A tyrosine on a helix of Plasmodiidae prefoldin subunit 4 marked this site, which ran along the helix and took in nearby loops. The starting binder was a 69-residue miniprotein of three helices. Nothing was tested at the bench: the structures and all effects on binding were computed.

Target sequence: MGDIKQNKYDLGLDMTVDDQKKIGKFTNLHYKEPLYEHKIKMMKENIMNIDSSIDEVSLAFDSNDIMLNIGDCFFKFDLDYIEEHLEDRKSEELANLNEMELEYKTKLNEKQKLKTELYAKFGNRIDLN

Starting binder: SSEEMMKLLSHLFSFPPPDEAAEILRDIIKRYEEAIASGKYSEEEREKLEEAKEVQEDVLEAVEAAMKQ

Predicted complex (target, then binder):
Amino acid sequence: MGDIKQNKYDLGLDMTVDDQKKIGKFTNLHYKEPLYEHKIKMMKENIMNIDSSIDEVSLAFDSNDIMLNIGDCFFKFDLDYIEEHLEDRKSEELANLNEMELEYKTKLNEKQKLKTELYAKFGNRIDLN
Amino acid sequence: SSEEMMKLLSHLFSFPPPDEAAEILRDIIKRYEEAIASGKYSEEEREKLEEAKEVQEDVLEAVEAAMKQ
Repeated sequence: MGDIKQNKYDLGLDMTVDDQKKIGKFTNLHYKEPLYEHKIKMMKENIMNIDSSIDEVSLAFDSNDIMLNIGDCFFKFDLDYIEEHLEDRKSEELANLNEMELEYKTKLNEKQKLKTELYAKFGNRIDLN
Repeated sequence: SSEEMMKLLSHLFSFPPPDEAAEILRDIIKRYEEAIASGKYSEEEREKLEEAKEVQEDVLEAVEAAMKQ
């Protein structure tokens, strides 16, 4: 196990610590991409489920049957509360989704910048696709 | 050796399945640890070795999280 030539970069590698940090950050982002995509997909599905629940509650509330009794009045108050709660939950999930999408987009932009820098220095010695 | 380290990094850049990537990363980290413990390097050089090792440990954490998907 011998070195073919002495390397001025850290650890006798062809690359500096800064290069290794870029490589590591790129690799970190690569393995995290499916995690981001999965989380975003789940958040979108949760929002769709909340929308479906709001639609169901809204349809029940807008029933054409206007025969009221004490039970029917109580039922409509519960549906109003439930619908308002679901709308609040949806708004919170949308805010969380927007934050996650922004974070992911920022990470993808960083990954692309790292890719450009690494190819500029190392050329065809690496494959970052 | 630096040639062996380059081969490990090149293999990692084929983006193997997470379990294989984790084995490669553990080997890379072990090689950094051995270099640090060897006593062959100045304090400044050892600090750089520690920084490089920490980068790979962060990558390993991401790979291990991906293994749970």

The tyrosine, the target's Tyr31, lay against the binder's Phe15, Ala21 and Val63 and hydrogen-bonded to the backbone of its Pro16. The binder's first helix reached the target's loop around Gly12, while its third followed the target helix from Val17 to Leu35. Each round altered the working design, meaning the best one found up to that point.

## Round 1: Phe15Leu

For Phe15Leu, the model expected binding to rise sharply, and the variant became the working design. In the loop after the binder's first helix, phenylalanine had rested on the target's Phe26, His30 and Tyr31. Leucine kept Phe26 and His30 but traded Tyr31 for Thr27. Nearby, the binder's Phe13 gained the target's Leu11 and Leu118, and its Ser10 bonded to the Leu11 backbone, although the third helix lost contacts with the target's Val17 and Asn28. Shedding the bulky ring may have let the first helix settle more closely.

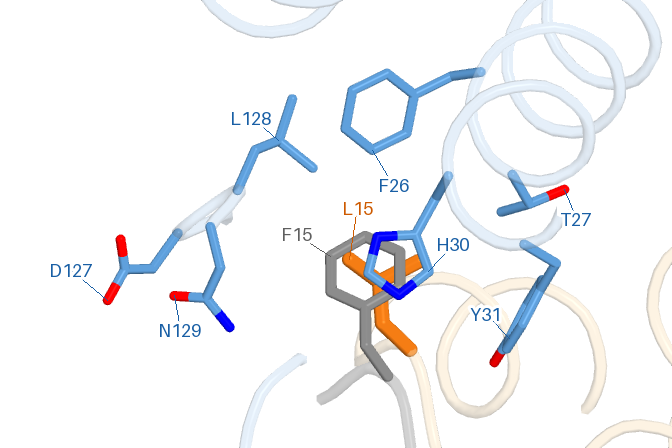
Phe15Leu beside the target's Phe26, Thr27, His30 and Tyr31, with the old side chain gray, the new one orange and target residues blue. Each close-up shows one of several predicted models, with close polar atoms joined by dashes; the description keeps to bonds found in a majority of the models.

## Round 2: Glu51Thr

It seemed from the prediction that Glu51Thr left affinity lower, so it was dropped. Glutamate on the binder's third helix had formed a salt bridge with the target's Lys21. Threonine still touched the lysine but, being short and neutral, could not pair with its charge. The binder shifted, and its first helix lost contacts with the target's Tyr9 and Leu11. The salt bridge probably helped fix the binder's position.

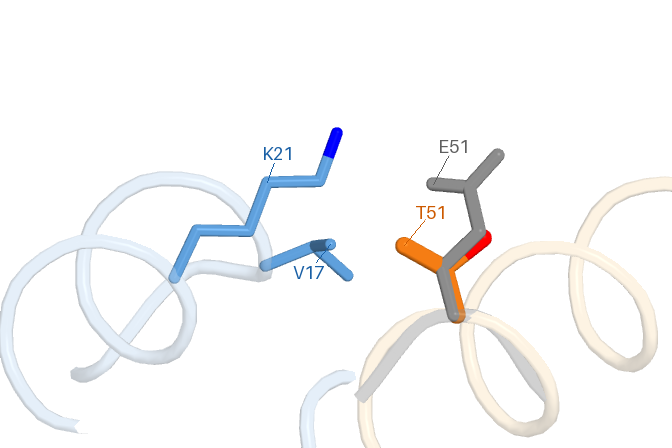
Glu51Thr near the target's Val17 and Lys21, with the old binder laid onto the new pose.

## Round 3: Leu15Val and Gln56Thr

The variant carrying Leu15Val and Gln56Thr lost much of its predicted affinity and was rejected. The binder's Leu15 had sat against the target's Phe26, Thr27 and His30, while Gln56, on the third helix, had grazed the target's Gln20 and Gly24. The variant could not be placed reliably, leaving no new contacts to examine. Both replacements branch next to the backbone, which can strain a helix or restrict a loop, but neither was tried alone.

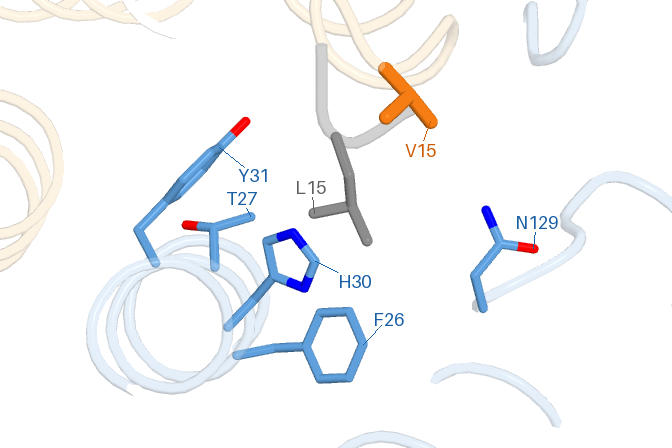
Leu15Val near the target's Phe26, Thr27 and His30, with the variant laid onto the earlier pose.

## Round 4: Leu49Gly

Under Leu49Gly, the modelled interface became weaker, and the working design stood. This third-helix leucine had only brushed the target's Val17, and glycine made no lasting contact. So small a loss hardly explained the result, yet the binder moved and gave up contacts with the target's Tyr9 and Leu11. Glycine may have loosened the helix or the binder's own packing.

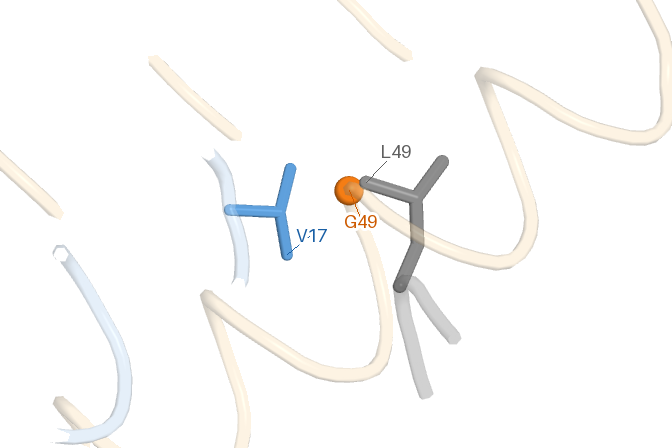
Leu49Gly beside the target's Val17.

## Round 5: Phe13Tyr

According to the structural model, Phe13Tyr decreased binding, and it was not kept. Phenylalanine on the binder's first helix had nestled among the target's Leu11, Ile23, Leu118, Ile126 and Leu128. Tyrosine touched only Ile23 and Met15. The binder's Leu15 also lost the target's Phe26, and its Ser10 and Ser14 lost their partners, though its Asp58 regained a backbone hydrogen bond with the target's Asn28. The added hydroxyl was probably too polar or too long for this greasy pocket.

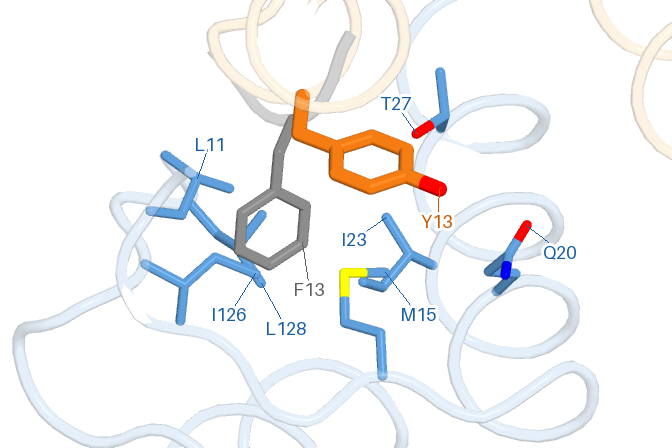
Phe13Tyr among the target's Leu11, Met15, Ile23, Ile126 and Leu128.

## Round 6: Val55Ala

Predicted binding by the Val55Ala variant trailed that of the working design, which was retained. Valine on the third helix had covered the target's Gly24 and Lys25, whereas alanine just reached Lys21. The binder slid, recovering contacts with the target's Val17 and Asn28 but losing others with Tyr9 and Leu11. Glycine leaves a hollow on a helix surface, and alanine was probably too small to fill it.

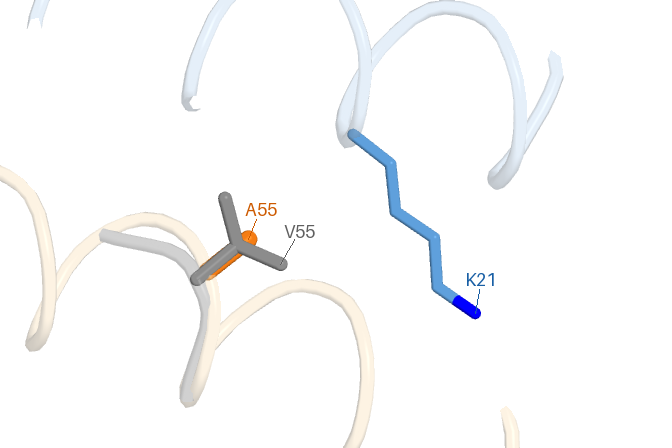
Val55Ala near the target's Lys21, with the old binder laid onto the new pose.

## Round 7: Phe13Leu

With Phe13Leu, the model expected binding to rise, and the change was carried forward. Of the target pocket that phenylalanine had occupied, leucine retained only Ile23. The binder's Ser10 lost its hydrogen bond, and its Ser14 and Leu15 let go of the target's Tyr9 and Thr27, respectively. In exchange, the binder's His11 packed against and bonded to Tyr9, and its Gln56 bonded to the backbone of the target's Gln20. The thinner packing did not itself explain the gain. Taken with the tyrosine result, it suggested that a compact nonpolar side chain let the surrounding residues fit better.

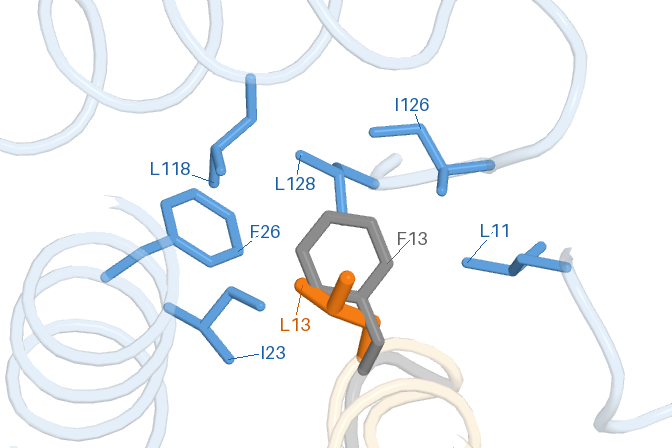
Phe13Leu among the target's Leu11, Ile23, Leu118, Ile126 and Leu128.

## Round 8: Leu12Ile

Leu12Ile appeared to leave computed affinity about where it was, and was not adopted. Both side chains lay against the target's Thr27 from the binder's first helix, and the only addition was a contact between the binder's Ala62 and the target's Tyr31. This spot seemed to accept either shape of a similarly sized hydrocarbon.

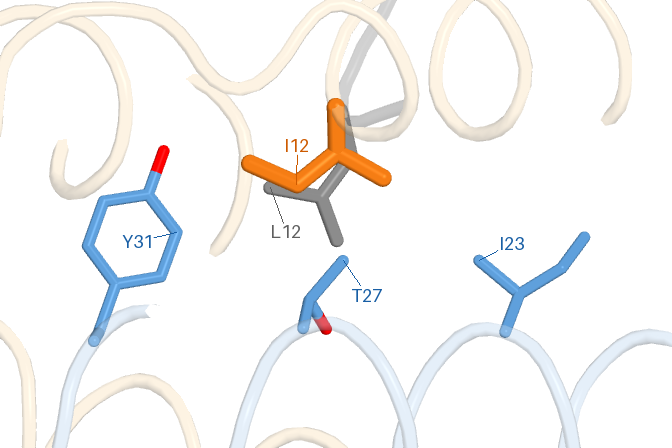
Leu12Ile beside the target's Ile23, Thr27 and Tyr31.

## Round 9: Leu9Lys and Ala66Leu

The variant with Leu9Lys and Ala66Leu lost affinity in the prediction and was set aside. The binder's Leu9, on the first helix, had packed against the target's Met15, Gln20 and Ile23; lysine offered only a hydrogen bond to Gln20. Near the end of the third helix, Ala66 had skimmed the target's Tyr31 and Leu35, and leucine pressed on Pro34 and Leu35. The pose moved, and the binder's Ser10 and His11 lost their contacts. A charge on a largely nonpolar patch was a plausible cost, but the larger residue at 66 could also have displaced the binder.

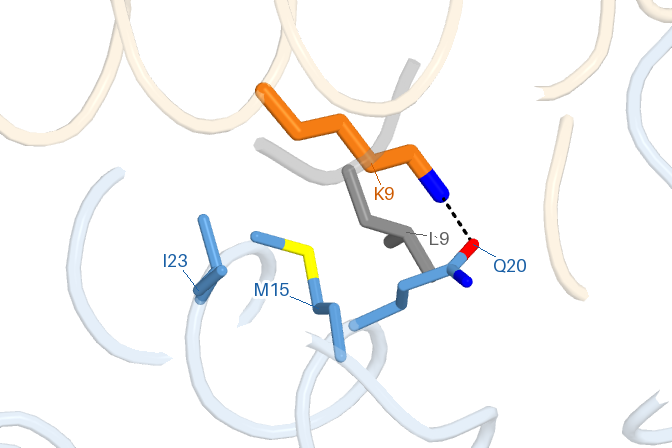
Leu9Lys beside the target's Met15, Gln20 and Ile23.

## Round 10: Val55Asp

Under Val55Asp, the interface was predicted to weaken, so valine stayed. Aspartate abandoned the target's Gly24 and Lys25 and made only glancing contact with Lys21 and Asn28, forming no salt bridge despite the nearby lysines. The binder's Ala52 lost the target's Lys21, and its Gln56 lost the bond to Gln20. Together with alanine, this implied that the position needed nonpolar bulk.

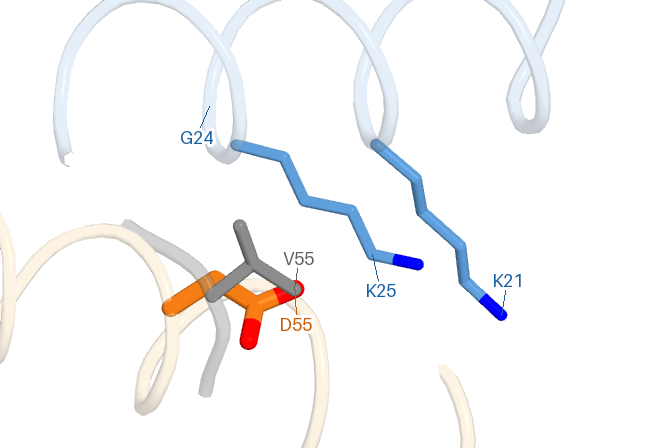
Val55Asp beside the target's Lys21, Gly24 and Lys25.

## Round 11: Met6Val and Gln56Phe

According to the structural model, Met6Val with Gln56Phe increased binding, and both entered the working design. On the binder's first helix, methionine had touched the target's Asp14 and Met15, while valine met Leu11 and Gly12. At binder position 56, the hydrogen bond to the target's Gln20 backbone gave way to a ring packed over Gln20 and Gly24. The binder's Ala62 gained the target's Tyr31, and its His11 released Tyr9. A flat ring could suit the exposed surface at a glycine, and valine is less floppy than methionine, but the credit could not be divided.

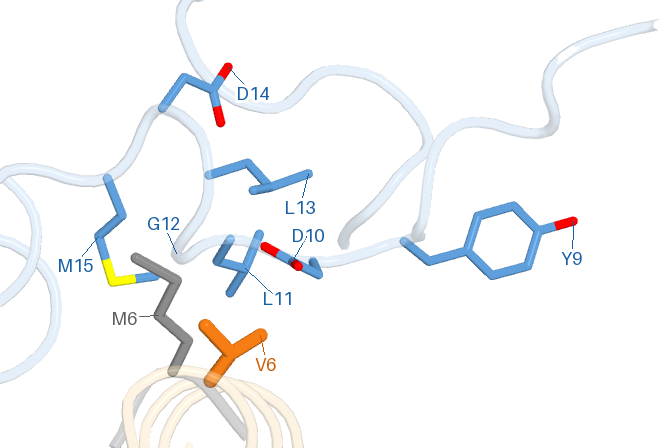
Met6Val beside the target's Leu11, Gly12, Asp14 and Met15.

## Round 12: Pro16Thr and Ala62Met

Modelled binding by the variant with Pro16Thr and Ala62Met fell far behind that of the working design, and both changes were discarded. The binder's loop residue Pro16 had hydrogen-bonded through its backbone to the target's Tyr31, and Ala62, on the third helix, had fitted against Tyr31 and Lys32. No dependable pose emerged for the variant. Losing proline may have relaxed the loop, or methionine may have crowded the tyrosine.

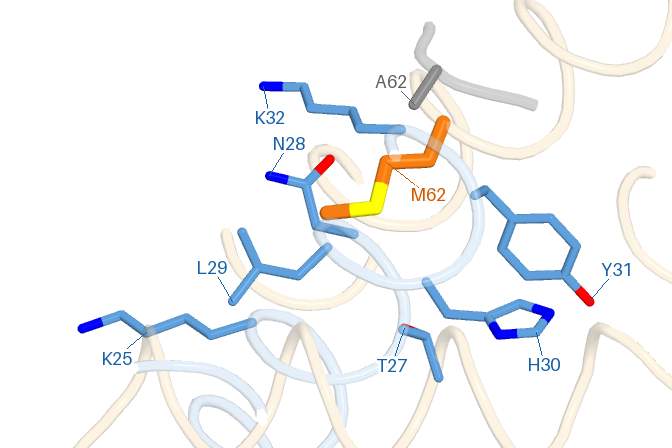
Ala62Met near the target's Asn28, Tyr31 and Lys32, with the variant laid onto the earlier pose.

## Round 13: Asp58Leu and Val59Tyr

For Asp58Leu with Val59Tyr, the model expected binding to fall steeply, and the pair was rejected. On the binder's third helix, Asp58 had scarcely reached the target's Asn28, whereas Val59 had sat snugly against Gly24, Thr27 and Asn28. The model found no convincing placement for the variant. A tyrosine might not fit where the helices ran so close, though this round alone could not separate the changes.

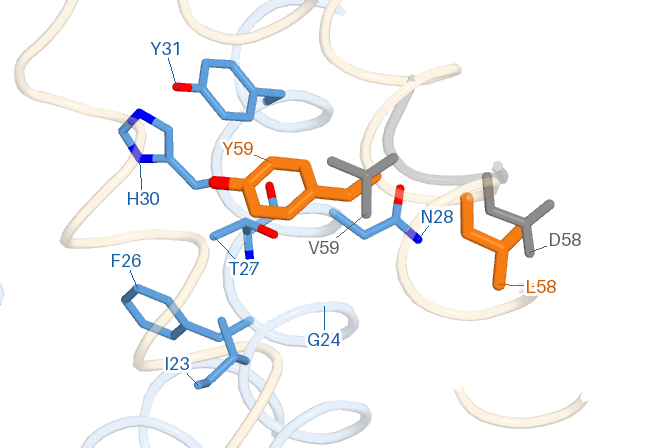
Val59Tyr and Asp58Leu near the target's Gly24, Thr27 and Asn28, with the variant laid onto the earlier pose.

## Round 14: Glu3Pro

It seemed that Glu3Pro left predicted affinity essentially unchanged, so it was not taken up. Glutamate near the binder's N-terminus had made no consistent contact, while proline touched the target's Leu13. The binder's Val6 also reached that leucine, and its Ser1 bonded to the backbone of the target's Met15. Proline is often tolerated in a helix's first turn, and these peripheral contacts apparently added little.

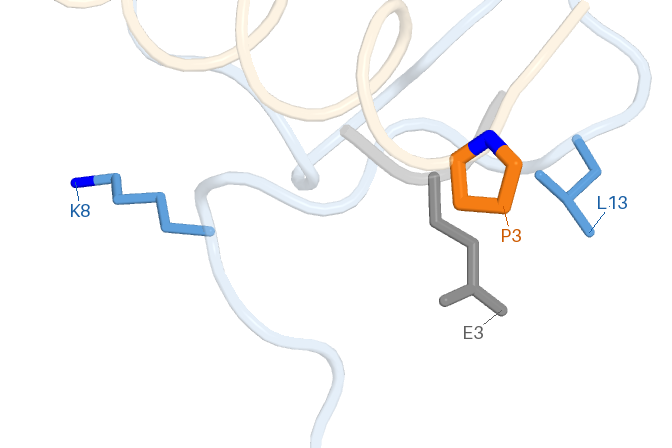
Glu3Pro near the target's Lys8 and Leu13.

## Round 15: Glu3Gln and Leu15Ala

The variant with Glu3Gln and Leu15Ala roughly kept its computed affinity and did not replace the working design. Glutamine at the previously free position 3 just grazed the target's Leu13. Alanine in the binder's loop held the target's His30 but lost Phe26, and the binder's Ala62 lost the target's Tyr31. Unless the changes offset each other, position 15 needed little bulk, which suggested that leucine's earlier advantage came largely from removing the ring.

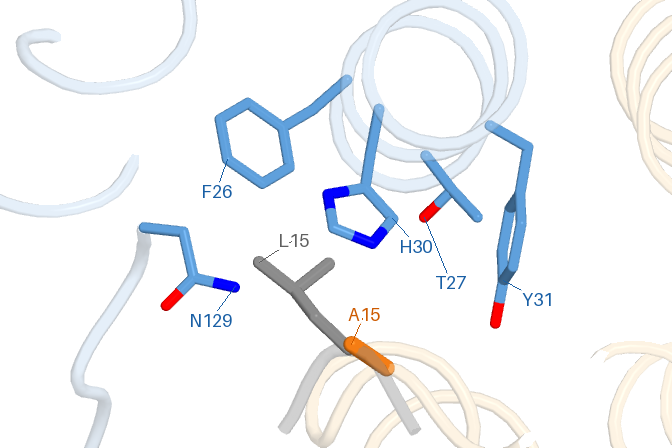
Leu15Ala beside the target's Phe26, Thr27, His30 and Tyr31.

## Round 16: Asp58Leu

Under Asp58Leu alone, the modelled interface became neither appreciably stronger nor weaker, and aspartate stayed. Leucine, like aspartate, only skirted the target's Asn28. Because this change was tolerated, Val59Tyr was the likely cause of the steep drop in round 13.

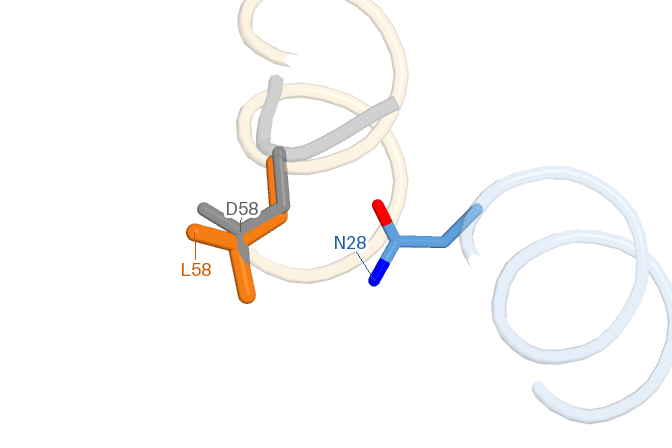
Asp58Leu beside the target's Asn28.

## The resulting design

The best design came from round 11 and carried Met6Val, Phe13Leu, Phe15Leu and Gln56Phe. It was predicted to bind far better than the starting binder, with a confidently modelled interface.

Final binder: SSEEMVKLLSHLLSLPPPDEAAEILRDIIKRYEEAIASGKYSEEEREKLEEAKEVFEDVLEAVEAAMKQ

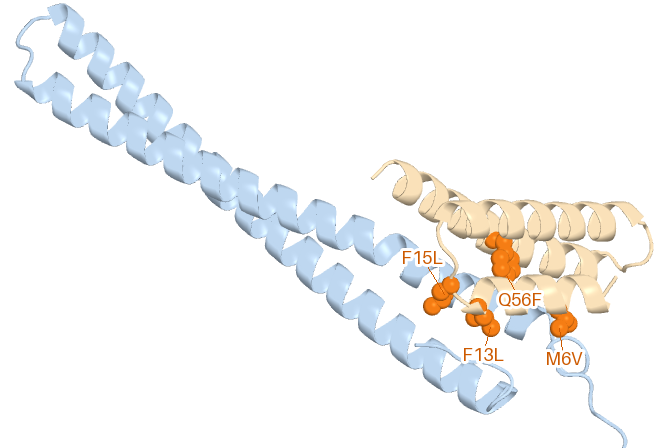
The whole final complex, with the target pale blue, the binder pale orange and side chains that differ from the start as orange spheres.

## What the target wanted

The predictions favored moderately sized nonpolar side chains along the binder's first helix and loop. Leucine at 13, against the target's Ile23, did better than either aromatic residue tried, and leucine at 15, against Phe26 and His30, did far better than phenylalanine. Position 12 accepted leucine or isoleucine over the target's Thr27, and the best design kept Leu9 on the patch formed by the target's Met15, Gln20 and Ile23.

On the third helix, the predictions favored valines at 55 and 59 around the target's Gly24 and a glutamate at 51 to pair with its Lys21. Phe56 and Val6 were favored as a pair. The binder's Pro16 and Ala62, both against the target's Tyr31, were best left alone, while positions 3 and 58 tolerated the replacements tried.

The changes to avoid, on these predictions, were tyrosine at 13 and probably at 59, alanine or aspartate at 55, loss of the charge at 51, and glycine at 49. Lysine at 9, leucine at 66, valine at 15 and threonine at 56 remained suspect, having fared poorly only in pairs.